Shaping a minibinder against a PPM-type phosphatase domain

The site in this problem is made mostly of loops, where greasy side chains lie among charged ones and exposed backbone. A binder has to cover the nonpolar patches without leaving the neighbouring polar groups short of partners. The target is a PPM-type phosphatase domain-containing protein from an Acidobacteriota bacterium, and the binder is a 76-residue miniprotein. Every structure and binding outcome here is computed, and none has been measured.

Target sequence: MAARHGQGSGRGQEAGGRLPARHPSGGRHHRDVRLQGGTLRSGGFSRPYKGLSICGDSFLIEEREGETLAAVIDGLGHGYESSVAAGRAVEVIREFADLSVGPLLLRVHQELRPTRGAAVGLMKIDQDGKGEFCGIGNIEVQALNGTPPSVFCLAGIVGHNLRTSKVMPVAMKPGDIYCLMSDGISTRGNLKSCLPGAPETVARRIVEHWGKDHDDATAVVLVYGEKPS

Starting binder sequence: MEELYEIFDKVFKKAQNEILKKYMPGYSKDTGKPDLDKGEVKPEKEDELFKELRKLNKKKNKLRQRLNDLEDKLEK

In silico complex, binder last:
């Protein structure tokens, strides 16, 4: 199941090829017993500006061979043009999800030139909780539990103004919960109050309780838990 | 508590912008263009820029955590 373009609720997973793996064997696979480290769970939620049906924000979650790619995209402009930029970004990120976050961001930059551009934050985390972040614009990353990641966006606009970028390491420990969010989420409060819950439920609560009335709002929640022994 | 979070965000956004201003505009031995859209941080100064931004971000994270803790206590 491919990652979904986030204009509402839900997160996507895409099995390779066109054959559906409708019932993934994600329950008790023999490899689960042999893995060291933990398990990463993820979920996102996106809501358009109140009163509009077109959302200028998007998110994407891709899970492939032991790693998760999470993206938050905030298309610049309003209404249709913002949604065009965000939609194109999602297409590019999905198509090139195998690239590391740095080259992937640069590819998105190239492809968004005909659009108004976007703020983009990309995070990849593997089964051991190790990963990388690369972001341009104003995508915010906070810890809802555990140690905050030492990551941040640099100023710029993907597609237009990208002076420099930096790939920053991430290390999640069991119990860590991160939230990636567009600037439509108010930071004038403690988002930890939206815990506990499944990642998508927490993301929805964040958007519902802290989403600004006059902006598109998006949150992606990553939960790293201890792997069963 | 909302007003404290707002002041917090504004202070760190201003500090971040001052760091970026220090390292980014005006470094092009330019082609005569007034725009800095293709201006580059010189390689040796990129490390300094990122070290300063990383230090600011760590301080921001630490202080935000304390603000969250204070808010939790006040709501008891």
């Amino acid at each position: 199941m491919a990652a979904r373009h986030g204009q509402g609720s839900g997160r996507g997973q895409e099995a390779g090829g066109r054959l559906p793996a409708r019932h993934p064997s994600g329950g008790r696979h023999h490899r689960d017993v042999r893995l060291q480290g933990g398990t990463l769970r993820s979920g996102g939620f996106s809501r358009p500006y109140k009163g509009l049906s077109i959302c200028g924000d998007s998110f994407l979650i891709e899970e492939r061979e032991g790693e998760t790619l999470a993206a938050v995209i905030d298309g610049l402009g309003h209404g249709y043009e913002s949604s065009v930029a965000a939609g194109r970004a999602v297409e590019v990120i999905r198509e090139f999800a195998d690239l590391s976050v740095g080259p992937l961001l640069l590819r998105v930059h190239q492809e968004l030139r005909p659009t108004r551009g976007a703020a983009v934050g990309l995070m990849k985390i593997d089964q051991d909780g190790k990963g990388e972040f690369c972001g341009i614009g104003n995508i915010e990353v906070q810890a809802l539990n555990g140690t905050p990641p030492s990551v941040f966006c640099l100023a710029g606009i993907v597609g237009h103004n990208l002076r420099t970028s930096k790939v920053m390491p991430v290390a999640m420990k069991p119990g860590d919960i991160y939230c990636l969010m567009s600037d439509g989420i108010s930071t004038r409060g403690n988002l930890k109050s939206c815990l506990p819950g499944a990642p998508e439920t927490v993301a929805r609560r964040i958007v519902e309780h802290w989403g600004k009335d006059h902006d598109d709002a998006t949150a992606v929640v990553l939960v790293y838990g201890e792997k069963p022994s | 508590m909302e007003e404290l979070y707002e002041i917090f965000d504004k202070v760190f956004k201003k500090a971040q912008n001052e760091i970026l201003k220090k390292y980014m505009p005006g470094y092009s031995k330019d082609t005569g263009k007034p725009d800095l859209d293709k201006g580059e941080v010189k390689p040796e100064k990129e490390d300094e820029l990122f070290k300063e931004l990383r230090k600011l971000n760590k301080k921001k994270n630490k202080l935000r955590q304390r603000l969250n803790d204070l808010e939790d206590k006040l709501e008891k």

At the start, the binder's first helix lies against target residues T187 to G189, while its second runs past the target's F152 and Q142 to N190. Between the helices is a stretch of loop and strand. Each step applies swaps, chosen by a script, to the best design so far and is compared with that design.

Step 1. L36F enlarges a binder loop residue that only grazes the target's R163. Upon this swap, the complex is predicted to form about as readily as before. The variant cannot be placed on the target with confidence, so there is no telling what the ring touches. The starting design stays in place.

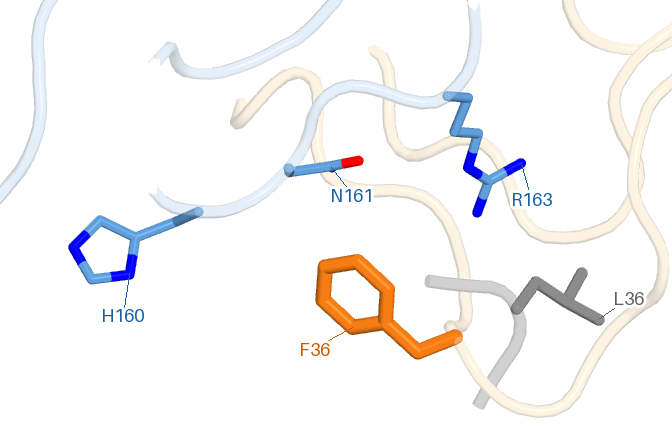
L36F is overlaid on the earlier pose near target H160, N161 and R163, with the old side chain gray, the new one orange and target residues blue. Dashes in these pictures mark polar contacts in a single prediction; the text follows the consensus of the predictions, so the two can differ.

Step 2. Y5I replaces a tyrosine in the first helix that rests against target R188 and G189. The predicted effect is reduced engagement, and the swap is dropped. The new pose is uncertain, but a reasonable inference is that a short, branched isoleucine cannot cover this loop as a flat aromatic ring does.

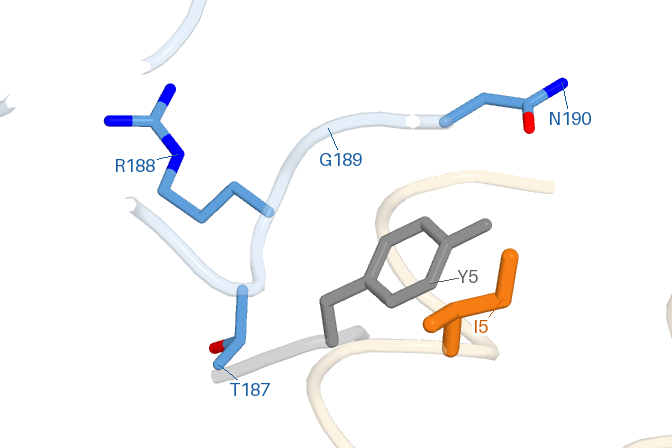
Y5I is shown beside target T187, R188, G189 and N190.

Step 3. R64S shortens an arginine in the second helix that lies against target Q142 and T187 and hydrogen bonds to the T187 backbone. With this swap, binding is expected to be poorer, so it is set aside. Again no reliable pose emerges. Serine probably lacks the reach to span the two target residues.

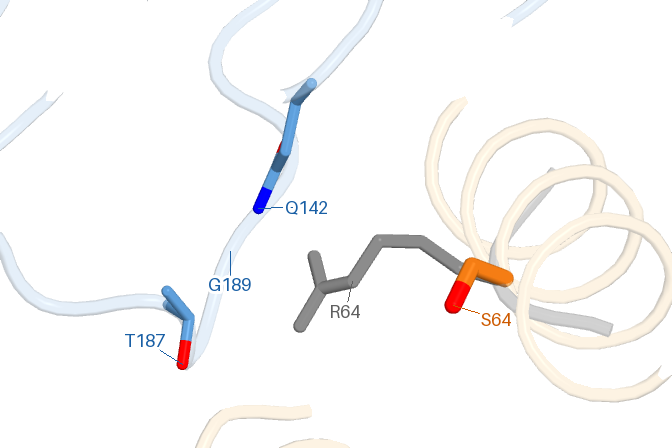
R64S is overlaid on the earlier pose near target Q142, T187 and G189.

Step 4. K33L + D47E changes a strand lysine and a second-helix aspartate, neither of which has a steady target contact. The predicted verdict is a greatly improved binder, and it becomes the best design so far. L33 settles onto target G156 and I157, E47 forms a salt bridge with target K166, and the binder's F50 adds contact with target F152. Leucine suits a nonpolar patch, and glutamate reaches one carbon farther than aspartate. Either could explain the gain, and this step cannot separate them.

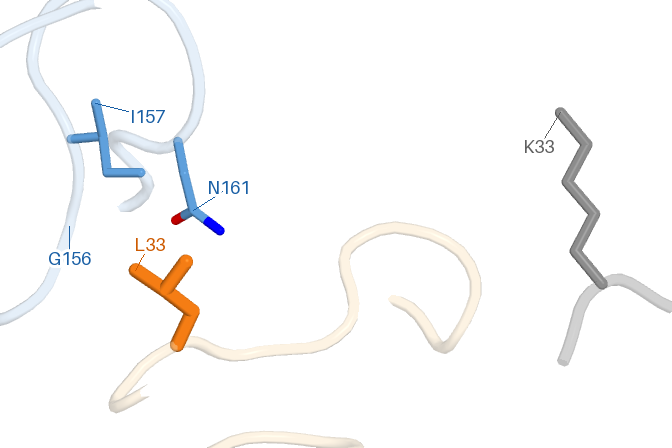
K33L is shown near target G156, I157 and N161, with the old binder overlaid on the new pose.

Step 5. L33F + P34M alters the leucine on target G156 and I157 and the neighbouring proline, which touches target R163 and makes a backbone hydrogen bond to N161. The pair loosens the predicted hold and is not kept. F33 retains I157 but loses G156, while M34 retains the hydrogen bond but loses R163. Both side chains grow yet touch less, which suggests that fit matters more than bulk here.

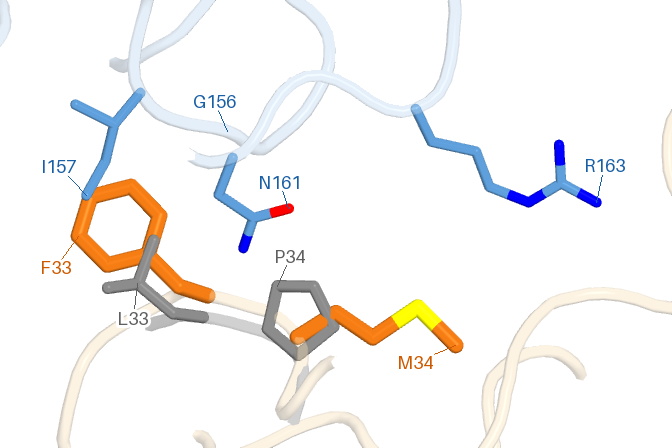
L33F + P34M is shown against target G156, I157, N161 and R163.

Step 6. E2L removes a first-helix glutamate that by now only brushes target R188. Upon this swap, the modelled complex forms more readily, and L2 is carried forward. The leucine lies against R188, and elsewhere the binder's L36 gains a backbone hydrogen bond to target R163. An acid looks like the natural partner for arginine, but arginine also has a hydrocarbon stem, and covering it may be worth more than a loose, water-exposed charge attraction.

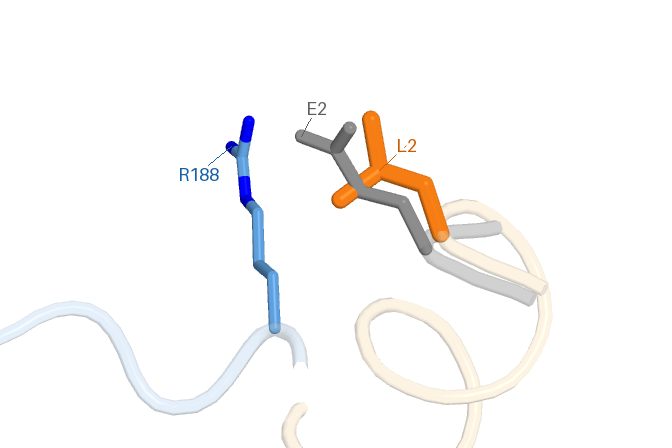
E2L is shown next to target R188.

Step 7. P34F + L36F + R54L changes three contacting residues. P34 touches and hydrogen bonds to target N161, L36 lies on N161 and R163 with a backbone bond to the latter, and R54 rests on target F152. Predicted engagement improves, and all three swaps are kept. F34 covers target A155 and R163 while preserving the N161 bond, F36 lies on N161 and R163 without its backbone bond, and L54 spans target S150 and F152. The binder's M24, F50 and K58 also gain contacts. Broader nonpolar coverage is a plausible cause, though no single swap can claim it, and L36F alone made little difference in step 1.

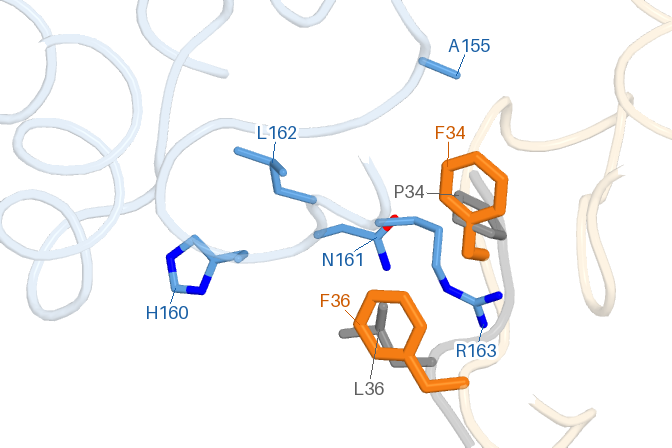
P34F + L36F is shown along target A155 and H160 to R163.

Step 8. L2E + G32R reverses the leucine on target R188 and adds a long side chain at a strand glycine that skims target A155 and G156. With these swaps, binding is predicted to be poorer, and neither is retained. E2 still touches R188, R32 finds no steady partner, and the binder's F50 shifts from target L154 and T164 toward F152 and M168. The loss occurs even though E47 regains a salt bridge to target K166 that had lapsed. It agrees with step 6, although the unpartnered arginine may contribute.

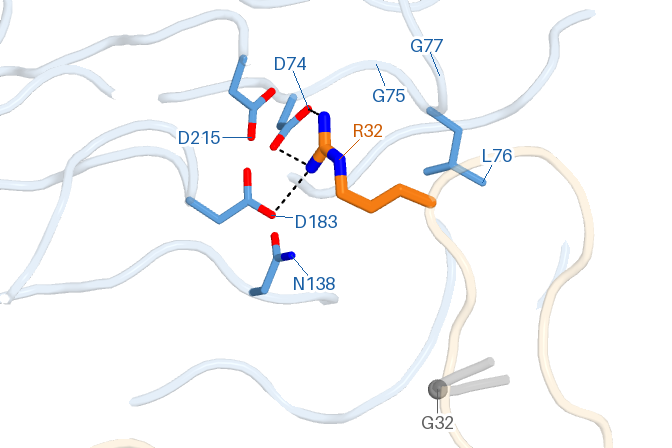
G32R is shown near target D74, N138, D183 and D215, with the old binder overlaid on the new pose.

Step 9. K42D + N57A reverses the charge of a loop residue with no steady target contact and trims a second-helix asparagine that touches target F152. The computed verdict is an improved binder, which becomes the best design so far. D42 has no steady partner either, and A57 only grazes target V151. Elsewhere, the binder's Q16 bonds to the backbone of target C153, V41 meets R163, and F50 takes up F152 as L54 leaves it. The swapped residues' own contacts do not explain the gain. Alanine may stabilize the helix or let its neighbours settle.

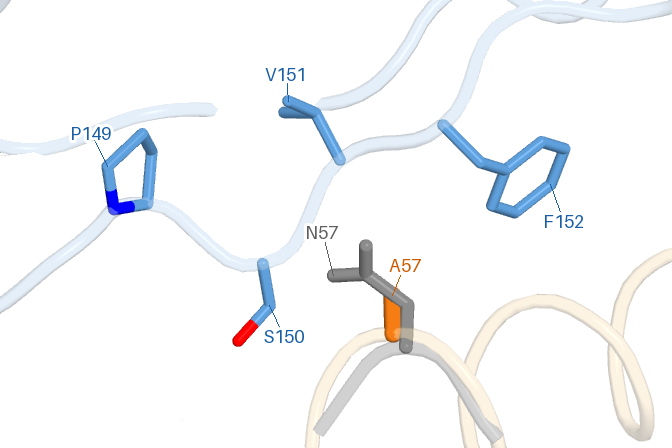
N57A is shown beside target P149, S150, V151 and F152.

Step 10. Y5I + R64K revisits the tyrosine on target R188 and G189 and the arginine on target Q142. The pair leaves the predicted hold looser and is discarded. I5 barely reaches target T187, K64 barely reaches Q142, and the binder's N68, E71 and D72 all lose target N190. Keeping a positive charge at position 64 does not rescue the design, but Y5I was unfavorable alone, so the lysine's share is unclear.

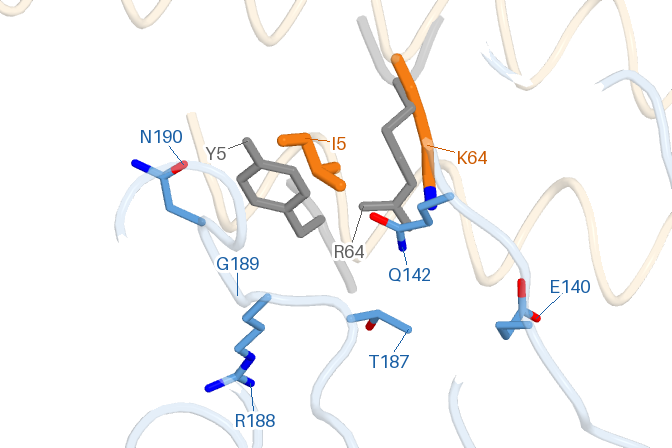
Y5I + R64K is shown among target E140, Q142 and T187 to N190.

Step 11. E40W + L49Y puts large rings at two marginal positions, a loop glutamate just touching target R163 and a second-helix leucine just touching target L154 and T164. Upon these swaps, the complex is predicted to form less readily, so they are left behind. W40 does lie on R163, but Y49 only skims L154. The binder's M24 loses R163 and T164, Q16 loses its bond to target C153, and K13 approaches the like charge of target R188. The added bulk may displace useful contacts, outweighing gains such as a salt bridge from binder D9 to R188.

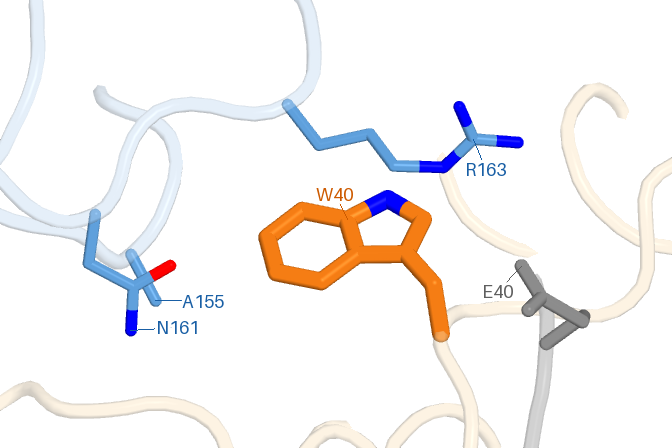
E40W is shown near target A155, N161 and R163, with the old binder overlaid on the new pose.

Step 12. L33S + Q65F changes the leucine covering target G156, I157 and N161 and a second-helix glutamine resting on target P148. Engagement is reduced in the prediction, and the pair is dropped. S33 keeps G156 and I157 but not N161, and F65 finds no steady contact. The binder's L2, Q16 and M24 also lose contacts, though Y5 and D9 gain some. Serine probably buries too little of the nonpolar patch, but losing P148 could matter too.

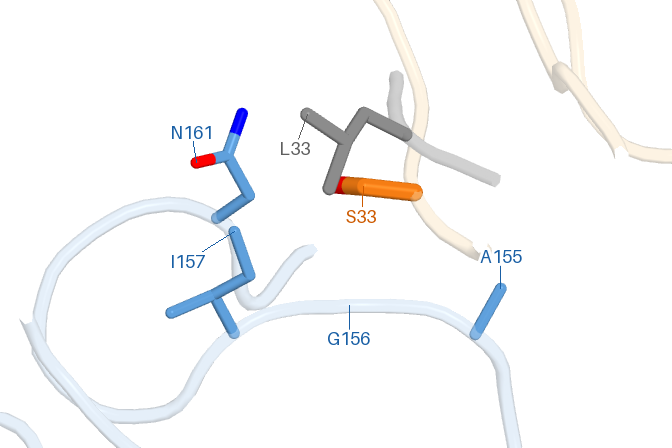
L33S is shown against target A155, G156, I157 and N161.

Step 13. E46N + K58E + R64N alters three second-helix residues, which respectively hydrogen bond to target T164, touch S150 and lie on Q142. With all three, binding is expected to be poorer, and none is kept. N46 preserves its bond, E58 barely meets S150, and N64 has no steady contact. Farther along, the binder's D72 loses target N190, and E71 trades its bond to the N190 backbone for one to the side chain. As with serine, a short residue at 64 seems unable to reach, though the other swaps may share the cost.

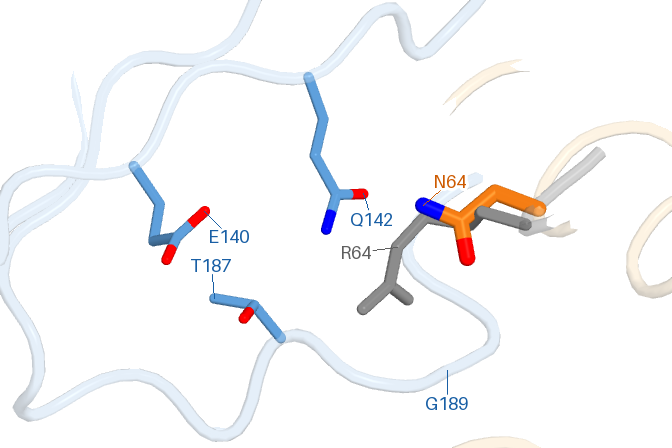
R64N is shown near target E140, Q142, T187 and G189.

Step 14. L33M + L53F exchanges two leucines, one on target G156, I157 and N161 and the other on target F152. The predicted verdict is an equivalent binder, so the best design so far is unchanged. M33 holds I157 and N161, and F53 extends over F152 and L154. The binder's L49 gains target L154, while Q16 and Q65 lose their contacts. Both positions remain nonpolar, and gains and losses appear to cancel.

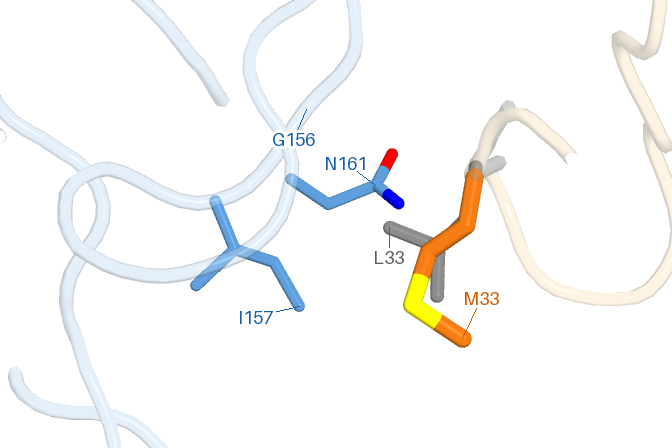
L33M is shown against target G156, I157 and N161.

Step 15. N68R lengthens a second-helix asparagine that rests on target N190. The swap leaves the predicted hold about as it was and is not adopted. R68 hydrogen bonds to target Q142, N190 and the A143 backbone and touches K192, while R64 gains a salt bridge to target E140. However, the binder's E6 loses its salt bridge to target R188, and Q65 leaves P148. New hydrogen bonds replace bonds to water, which may be why a richer network brings no clear benefit.

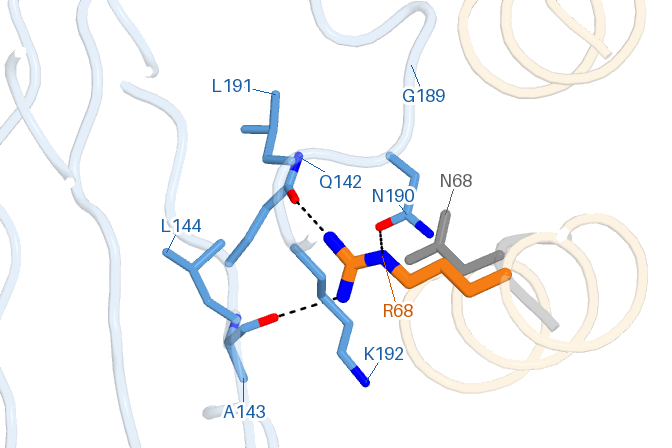
N68R is shown among target Q142, A143, N190 and K192.

Step 16. K13M + E46N + L54N changes a first-helix lysine that grazes target N138, the glutamate bonded to target T164, and the leucine on target S150. Upon these swaps, the modelled complex forms far less readily, and they are rejected. The binder adopts a different pose, with M13 on target R163 and neither asparagine in steady contact. N46 kept its bond in step 13, so that swap need not break it by itself. Making position 54 polar or position 13 greasy may favor the shift, but neither is tested alone.

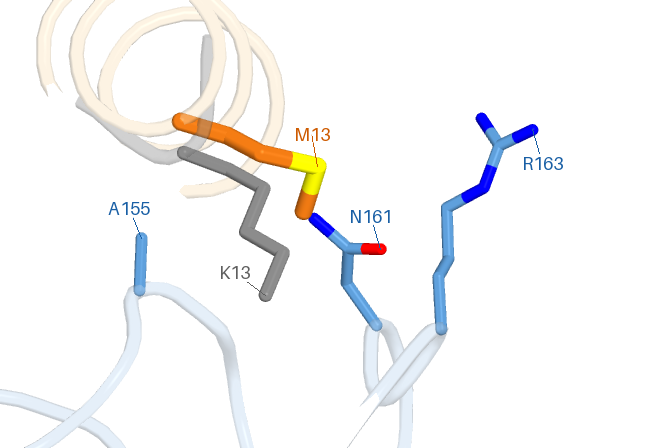
K13M is shown near target A155, N161 and R163, with the old binder overlaid on the new pose.

The best design overall is the one from step 9, carrying E2L + K33L + P34F + L36F + K42D + D47E + R54L + N57A. It is predicted to bind far better than the start, and its modelled interface is confident.

Final binder sequence: MLELYEIFDKVFKKAQNEILKKYMPGYSKDTGLFDFDKGEVDPEKEEELFKELLKLAKKKNKLRQRLNDLEDKLEK

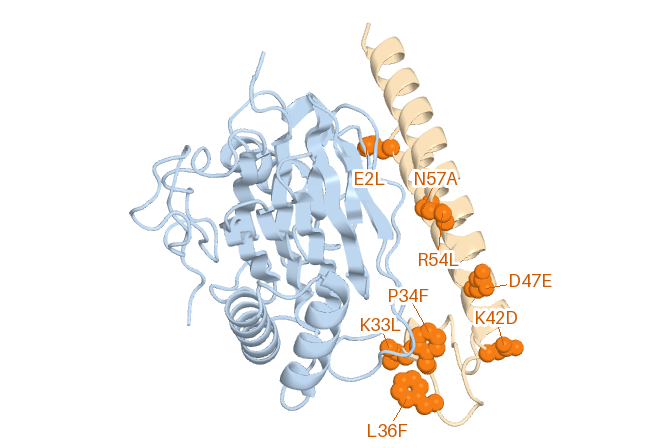
The final complex is shown with the target pale blue, the binder pale orange and side chains that differ from the start as orange spheres.

For this target, the predictions favor nonpolar cover over the loops, framed by polar contacts. The clearest evidence, from single swaps, supports leucine at binder position 2 and tyrosine at 5 against target R188, and a long arginine at 64 against target Q142.

Combined swaps support a medium-sized nonpolar residue at binder position 33 on target I157, aromatic rings at 34 and 36 around N161 and R163, and leucine at 54 on S150. The binder's F50 and L53 cover target F152. Around these, the modelled interface pairs binder E6 with target R188, E46 with T164, K60 with E140, and E71 and D72 with N190. E47, D42 and A57 arrive in favorable steps but have no firm contacts in the final model.

The predictions argue against shortening binder positions 5 and 64. Less certainly, they disfavor small polar residues at 33 and 54, arginine at 32, and large rings at 40, 49 and 65. Extra bulk or hydrogen bonds appear to offer little when they cost contacts elsewhere.